Interviewer: A phenylalanine juts from a helix of our target, a Lactobacillus integron-associated effector binding protein domain-containing protein.

The target sequence is: MEKEIAELTFIGKAYPDSLMDANASFAGSNQELENDQVFQDFLAEQGLTDQRASLIVFGPEDFMYWYGVVTDQDVDQPSGLLKFRLPSARVFEAEEQTNAAYFDLPLNFELPKFLDEAGDLGAKFQAGLADSPNPYILRQLDLGSKKLTKSLYL

The starting nanobody, numbered sequentially like the target, is: QVQLQESGGGLVQAGGSLRLSCAASGSIFSKALMDWDRQAPGKQRELVATIANGGFILYADSVKGRFTISRDNAKNTVYLQMNSLKPEDTAVYYCNATVLDRRLLPTNYWGQGTQVTVSS

Predicted starting complex, target first:
Amino acid sequence: MEKEIAELTFIGKAYPDSLMDANASFAGSNQELENDQVFQDFLAEQGLTDQRASLIVFGPEDFMYWYGVVTDQDVDQPSGLLKFRLPSARVFEAEEQTNAAYFDLPLNFELPKFLDEAGDLGAKFQAGLADSPNPYILRQLDLGSKKLTKSLYL
Amino acid sequence: QVQLQESGGGLVQAGGSLRLSCAASGSIFSKALMDWDRQAPGKQRELVATIANGGFILYADSVKGRFTISRDNAKNTVYLQMNSLKPEDTAVYYCNATVLDRRLLPTNYWGQGTQVTVSS
């Protein structure tokens, strides 16, 4: 489903492609942040303890994987965390029911499925990636409701 | 260039067993997600089992408990042990490798397929 979304603030840590594990996953990086007390304190302070997110930022020859949380509030990150401002944009959005183990899935398992679900928009995203102003894939999970939202920025 | 070669298909009676093999050439085996997919006549291709190098494994519900996927990294080979075979398991079985480049763009490599026929 295509829709317009507002600016979002992503707070968390960023991990380069070299930290992808033998399953093509960031499970270890996700666990590192889950064990980070600064992150847990931030979540409690902001009332975001039931929220998790991952972000893929595609570069011209590589990518950066982010794990953390998103909010519609423009908040500052605590020391030791990073902040990424996602622009207002059109997105292709898909929803499903899952749990936090979703973030540990291999990217070569989950990502092709999402791009295929997006049909022509997924194909255009891949073809235009070198020149895209919005080279982002965002995944948001509410742990309580188990609602996962996947956004392909257009 | 990556090449995938399936073997081990054939005709078997219901309740029997077969072991499929998929030999991969090239240097991508350790990076690839290796799948077994199947396609019965008049049906869409479906995932049967998935294995990654780091130990991730997933099975389709229809084969759980009967099929086992495994890999031998020294031989660059993935296996599908198929036990308690049923007529509905009759299909062409395909080996597939999915590799992401440094920009997470997927490339899929497919084998030619091997026929499995389960008679009653």

How do they meet?

Designer: That phenylalanine, target F109, lies against binder L33, T50 and L58. CDR2 hydrogen-bonds to target N23, while CDR3 reaches a hydrophobic patch around target F58 and F63. Every structure and binding verdict here is computed, not measured.

Interviewer: How does G54->R/L104->G affect the bound state?

Designer: It is predicted to be greatly stabilised, making this candidate the incumbent. Binder L104 lies against target I56, F58, F63, L107 and L111, whereas glycine only grazes that patch. R54 loses a backbone hydrogen bond to target A22, and binder K31 gains one to target N108. Glycine may let CDR3 settle more comfortably, but neither mutation is isolated.

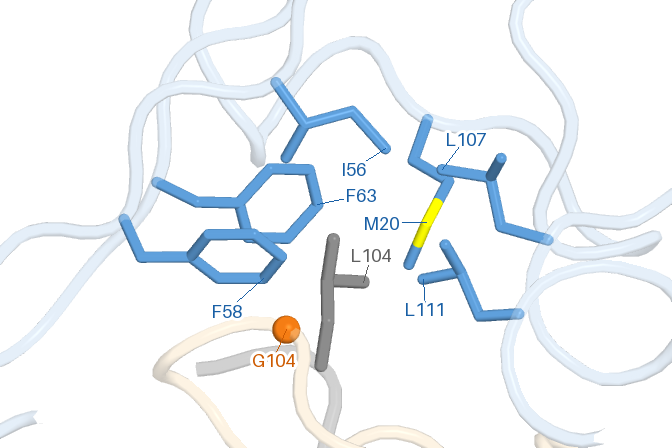
L104->G beside target F58, F63 and L111, with the old side chain gray, the new orange and the target blue. In every panel, a dashed line is a polar contact in that particular model; the text follows the consensus of the predictions, so the two can differ.

Interviewer: Does A52->N/R103->S retain less affinity than the incumbent?

Designer: Yes, far less is predicted. N52 hydrogen-bonds to target N23 where alanine packs, and binder N53 loses its contacts there. S103 keeps arginine's bonds to the backbone of target G59 and P60, but not its packing against P60, E61 and L129. Either loss could matter.

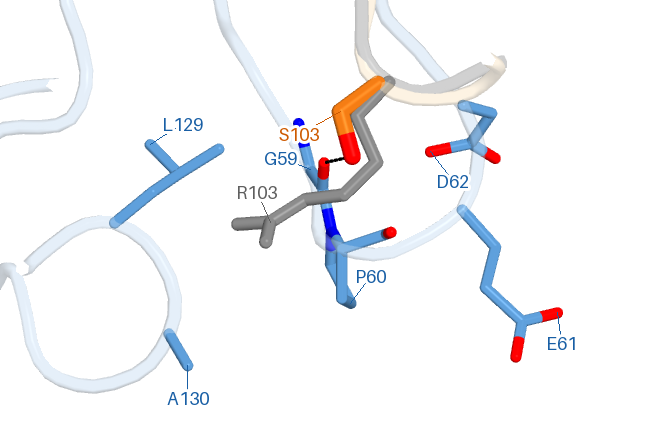
R103->S beside target G59, P60, E61 and L129.

Interviewer: Is N53->S/R103->S tolerated without loss of affinity?

Designer: No, predicted affinity falls sharply. Position 53 trades target A22 and N23 for a hydrogen bond to S18, and S103 has no lasting contact. Both loops seem to lose an anchor.

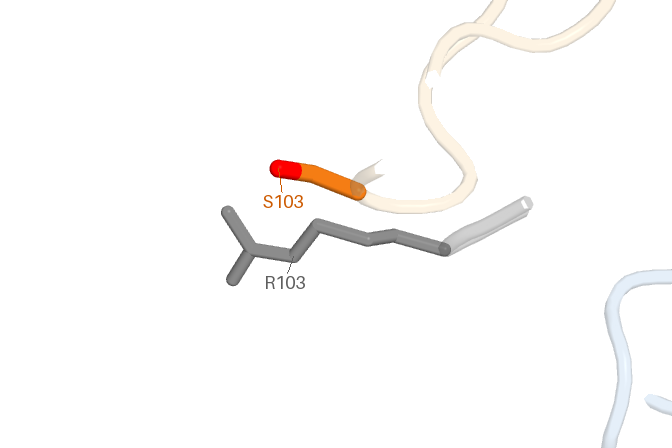
R103->S, with the old binder laid onto the new pose and no target residue close enough to draw.

Interviewer: True or false: R102->L/P106->V and the incumbent bind about equally?

Designer: False; the candidate is predicted to bind worse. L102 exchanges target E61 for D17, D62 and F63. V106 keeps target P112 but loses L115, and binder T98 leaves target N108. Proline's rigid ring may help position CDR3.

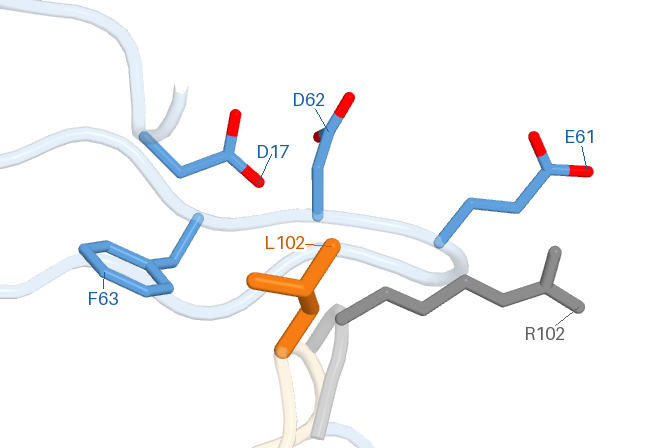
R102->L beside target D17, E61, D62 and F63.

Interviewer: How does binding shift, if at all, with L33->I/R54->I/L105->A?

Designer: It shifts far downward in the prediction, with no reliable pose to inspect. In the incumbent, L33 touches target N108 and F109, R54 bonds to target N23, and binder L105 meets target F58, Q126 and L129. Reshaping one leucine and shortening the other could spoil that packing.

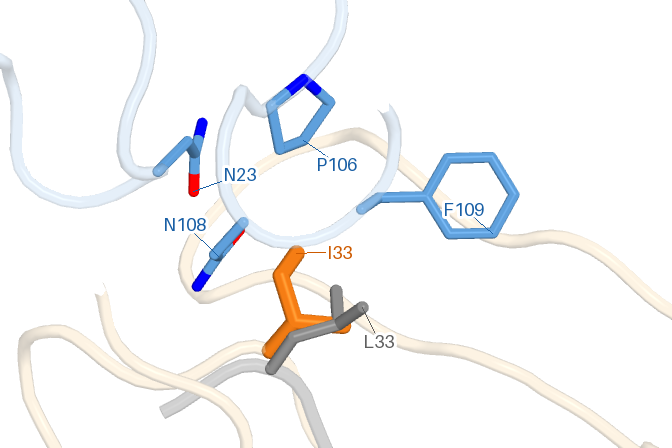
L33->I beside target N108 and F109.

Interviewer: What consequence does R54->G/G104->L/L105->N have?

Designer: Modelled binding becomes weaker. G54 and L104 recover their starting contacts, while N105 replaces leucine's packing with a hydrogen bond to target Q126. A polar amide may suit that largely hydrophobic spot poorly, or the bulk at 104 may be responsible.

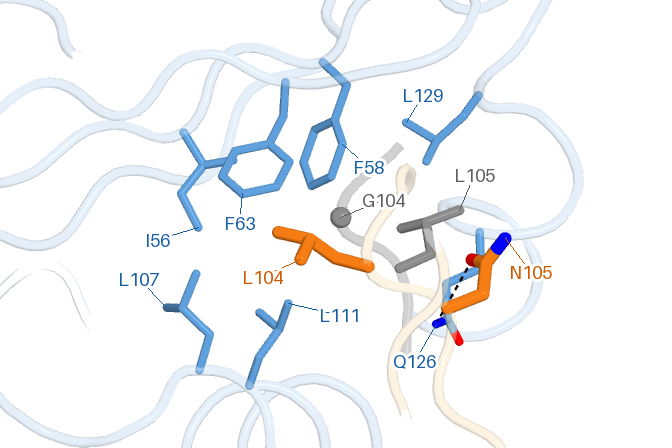
G104->L/L105->N beside target F58, F63, Q126 and L129.

Interviewer: How would you characterise the impact of A52->G/R54->E/P106->A?

Designer: The modelled complex is strongly destabilised. G52 only brushes target N23, and A106 loses target L115, although E54 adds contact with target A22. Binder L105 also slips off target Q126. Thinner packing across both loops is a plausible cause.

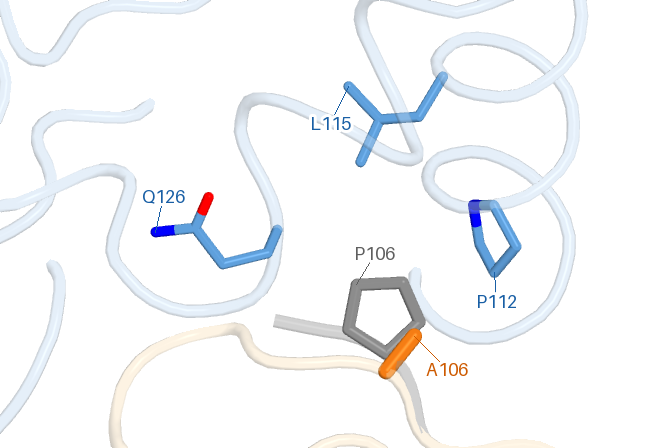
P106->A beside target P112, L115 and Q126.

Interviewer: Does N53->W/P106->W hold less affinity than the incumbent?

Designer: Yes, much less, by prediction. W53 keeps asparagine's contacts, and W106 adds target L111 and Q126 to proline's. Binder T50 loses target F109, but the contacts don't readily explain so large a drop.

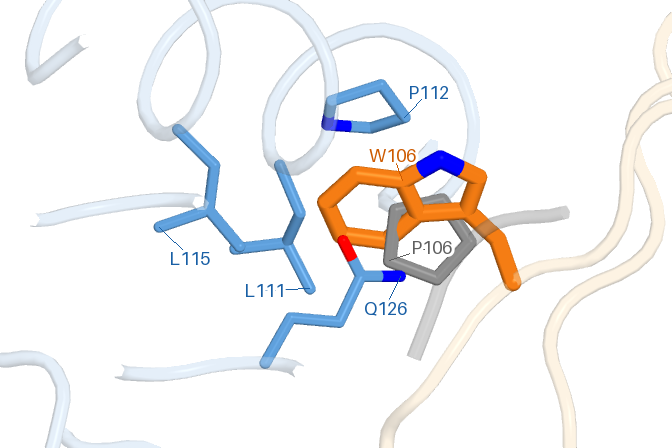
P106->W beside target L111, P112, L115 and Q126.

Interviewer: Can the binder take A32->M/G104->H without losing affinity?

Designer: No, a large loss is expected, and no dependable pose emerges. In the incumbent, A32 skims target N108 and G104 skims the hydrophobic patch. Larger side chains may crowd either spot.

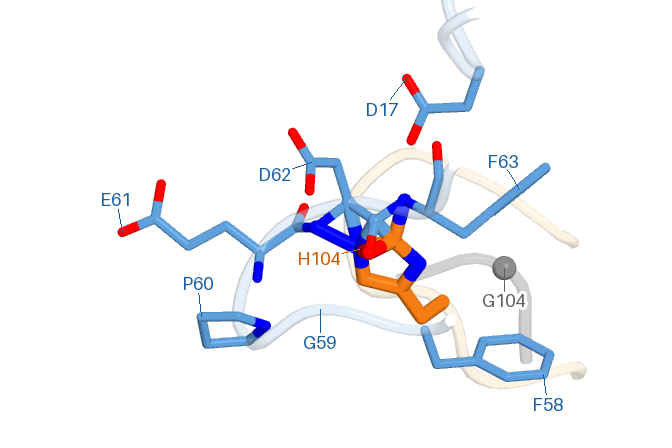
G104->H beside target F58, E61 and F63.

Interviewer: Suppose I claim that N53->S/R54->G binds about as well as the incumbent.

Designer: False; it is predicted to bind better and becomes the incumbent. S53 gives up most of asparagine's contact with target A22 and N23, but G54 regains its backbone bond to A22, and binder G55 and F56 bond to N23 again. Glycine's flexibility may suit this turn. This also hints that the earlier gain owes more to L104->G than to arginine at 54.

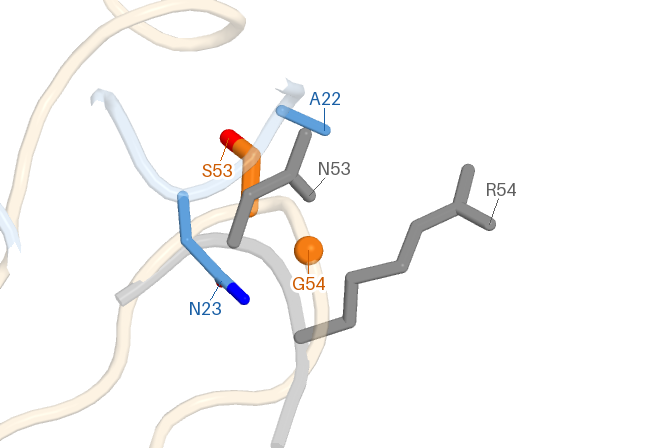
N53->S/R54->G beside target A22 and N23.

Interviewer: What does A52->G/R103->S/N108->R do to binding?

Designer: Predicted binding becomes stronger, and all three mutations are carried forward. Binder N108 has no stable contact, whereas R108 rests on target P112 and forms a salt bridge with D116. G52 eases off target N23. S103 sheds arginine's packing but keeps the bonds to target G59 and P60, and binder R102 pairs with target E61. The new charge pairs are a plausible cause, since A52->G and R103->S also appear in losing candidates, but nothing isolates R108.

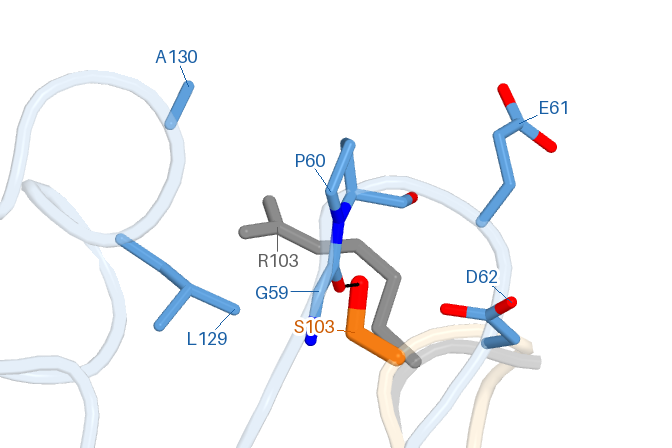
R103->S beside target G59, P60, E61 and D62.

Interviewer: Does binding move either way with T50->W/F56->M?

Designer: It moves steeply downward in the prediction, leaving no trustworthy pose. The incumbent's T50 and F56 both touch target F109, and F56 also covers target N23, L105 and P106. Tryptophan may be too bulky there, and methionine lacks the ring's flat face.

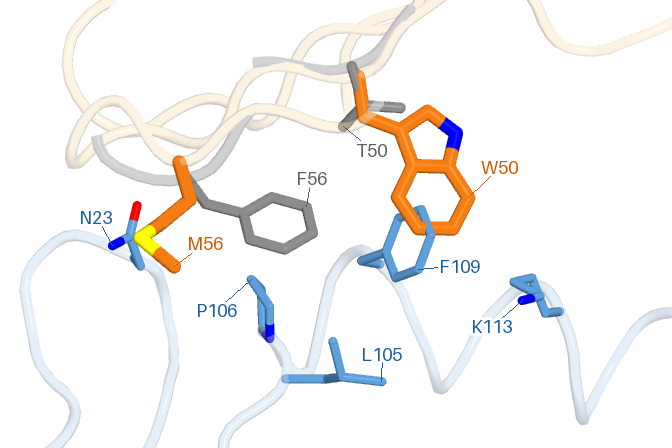
T50->W/F56->M laid onto the earlier design's pose, beside target N23, L105, P106 and F109.

Interviewer: What happens to the bound state with S103->R/G104->L?

Designer: It is predicted to be greatly destabilised. R103 regains packing against target P60, E61 and L129, and L104 returns to the hydrophobic patch. However, binder T98 loses its bond to target N108, L100 leaves target M20, and R102 stops packing against target E61. Filling the patch may displace the rest of CDR3.

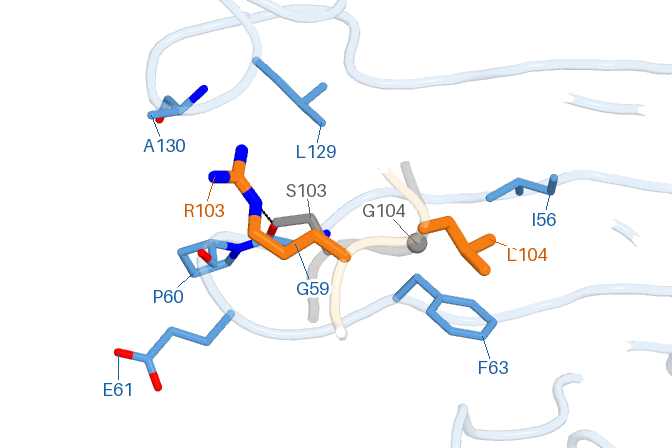
S103->R/G104->L beside target I56, P60, E61, F63 and L129.

Interviewer: Does L33->H/T98->V/L100->M retain less affinity?

Designer: Yes, computed affinity is far lower. H33 adds a hydrogen bond to target N108, V98 loses threonine's bond to it while reaching target P112, and M100 adds target F63. These mostly richer contacts don't explain the drop, though burying a polar histidine could be costly.

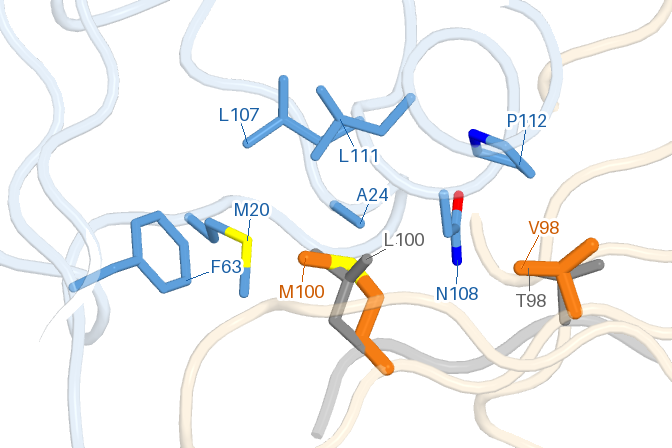
T98->V/L100->M beside target M20, F63, N108 and P112.

Interviewer: True or false: G55->H/F56->L leaves binding about the same?

Designer: False; predicted binding is far worse. Both positions lose their backbone bonds to target N23. H55 makes no persistent contact, and L56 keeps only target F109. The turn probably needs glycine's flexibility, the aromatic ring's breadth, or both.

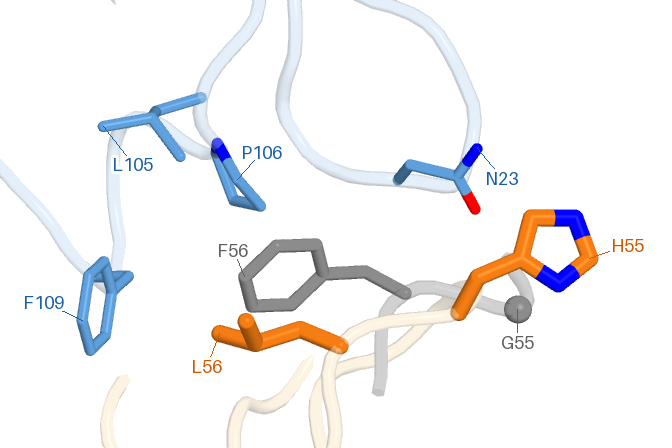
G55->H/F56->L beside target N23, L105, P106 and F109.

Interviewer: What follows from L33->F/G55->L/L100->G?

Designer: Modelled binding becomes much weaker, without a credible pose. Phenylalanine may crowd target N108 and F109, leucine may distort the turn at target N23, and glycine removes the side chain that meets target M20, L107 and N108. Their effects can't be separated.

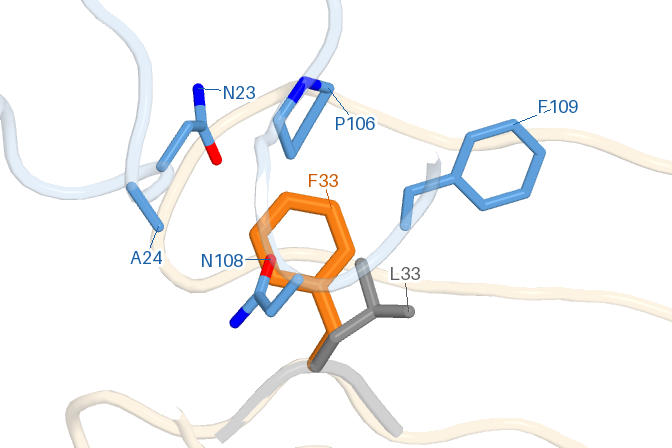
L33->F laid onto the earlier design's pose, beside target P106, N108 and F109.

Interviewer: Which design comes out best overall?

Designer: The incumbent, carrying A52->G/N53->S/R103->S/L104->G/N108->R. It is predicted to bind far better than the start, with a confidently modelled interface.

Its sequence is: QVQLQESGGGLVQAGGSLRLSCAASGSIFSKALMDWDRQAPGKQRELVATIGSGGFILYADSVKGRFTISRDNAKNTVYLQMNSLKPEDTAVYYCNATVLDRSGLPTRYWGQGTQVTVSS

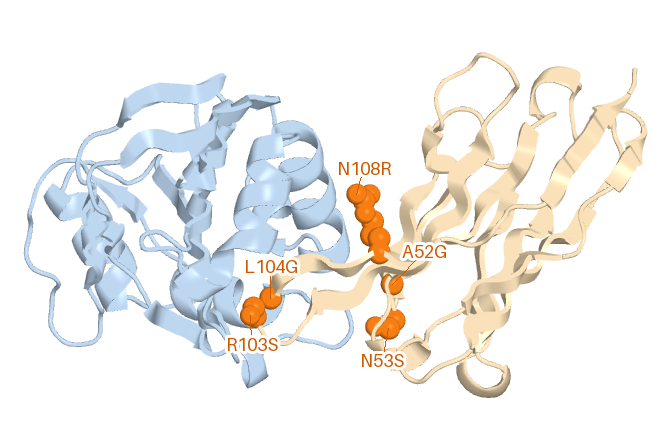
The whole final complex, with the target pale blue, the binder pale orange and side chains that differ from the start as orange spheres.

Interviewer: What does this target want from a binder?

Designer: The predictions favor surrounding target F109 with binder L33, L47, T50 and an aromatic F56. They favor small residues from 52 to 55, in a turn that hydrogen-bonds to target A22 and N23.

In CDR3, they favor threonine at 98 against target N108, leucines at 100 and 105 and proline at 106 for hydrophobic packing, and glycine at 104. Serine at 103 can supply the bonds to the target's backbone, while arginines at 102 and 108 pair with target E61 and D116.

They disfavor candidates that add bulk at binder 50, 55 or 104, or replace binder L33, F56 or P106, even when new contacts appear. Because the mutations come in groups, each preference is an inference that may depend on its neighbours.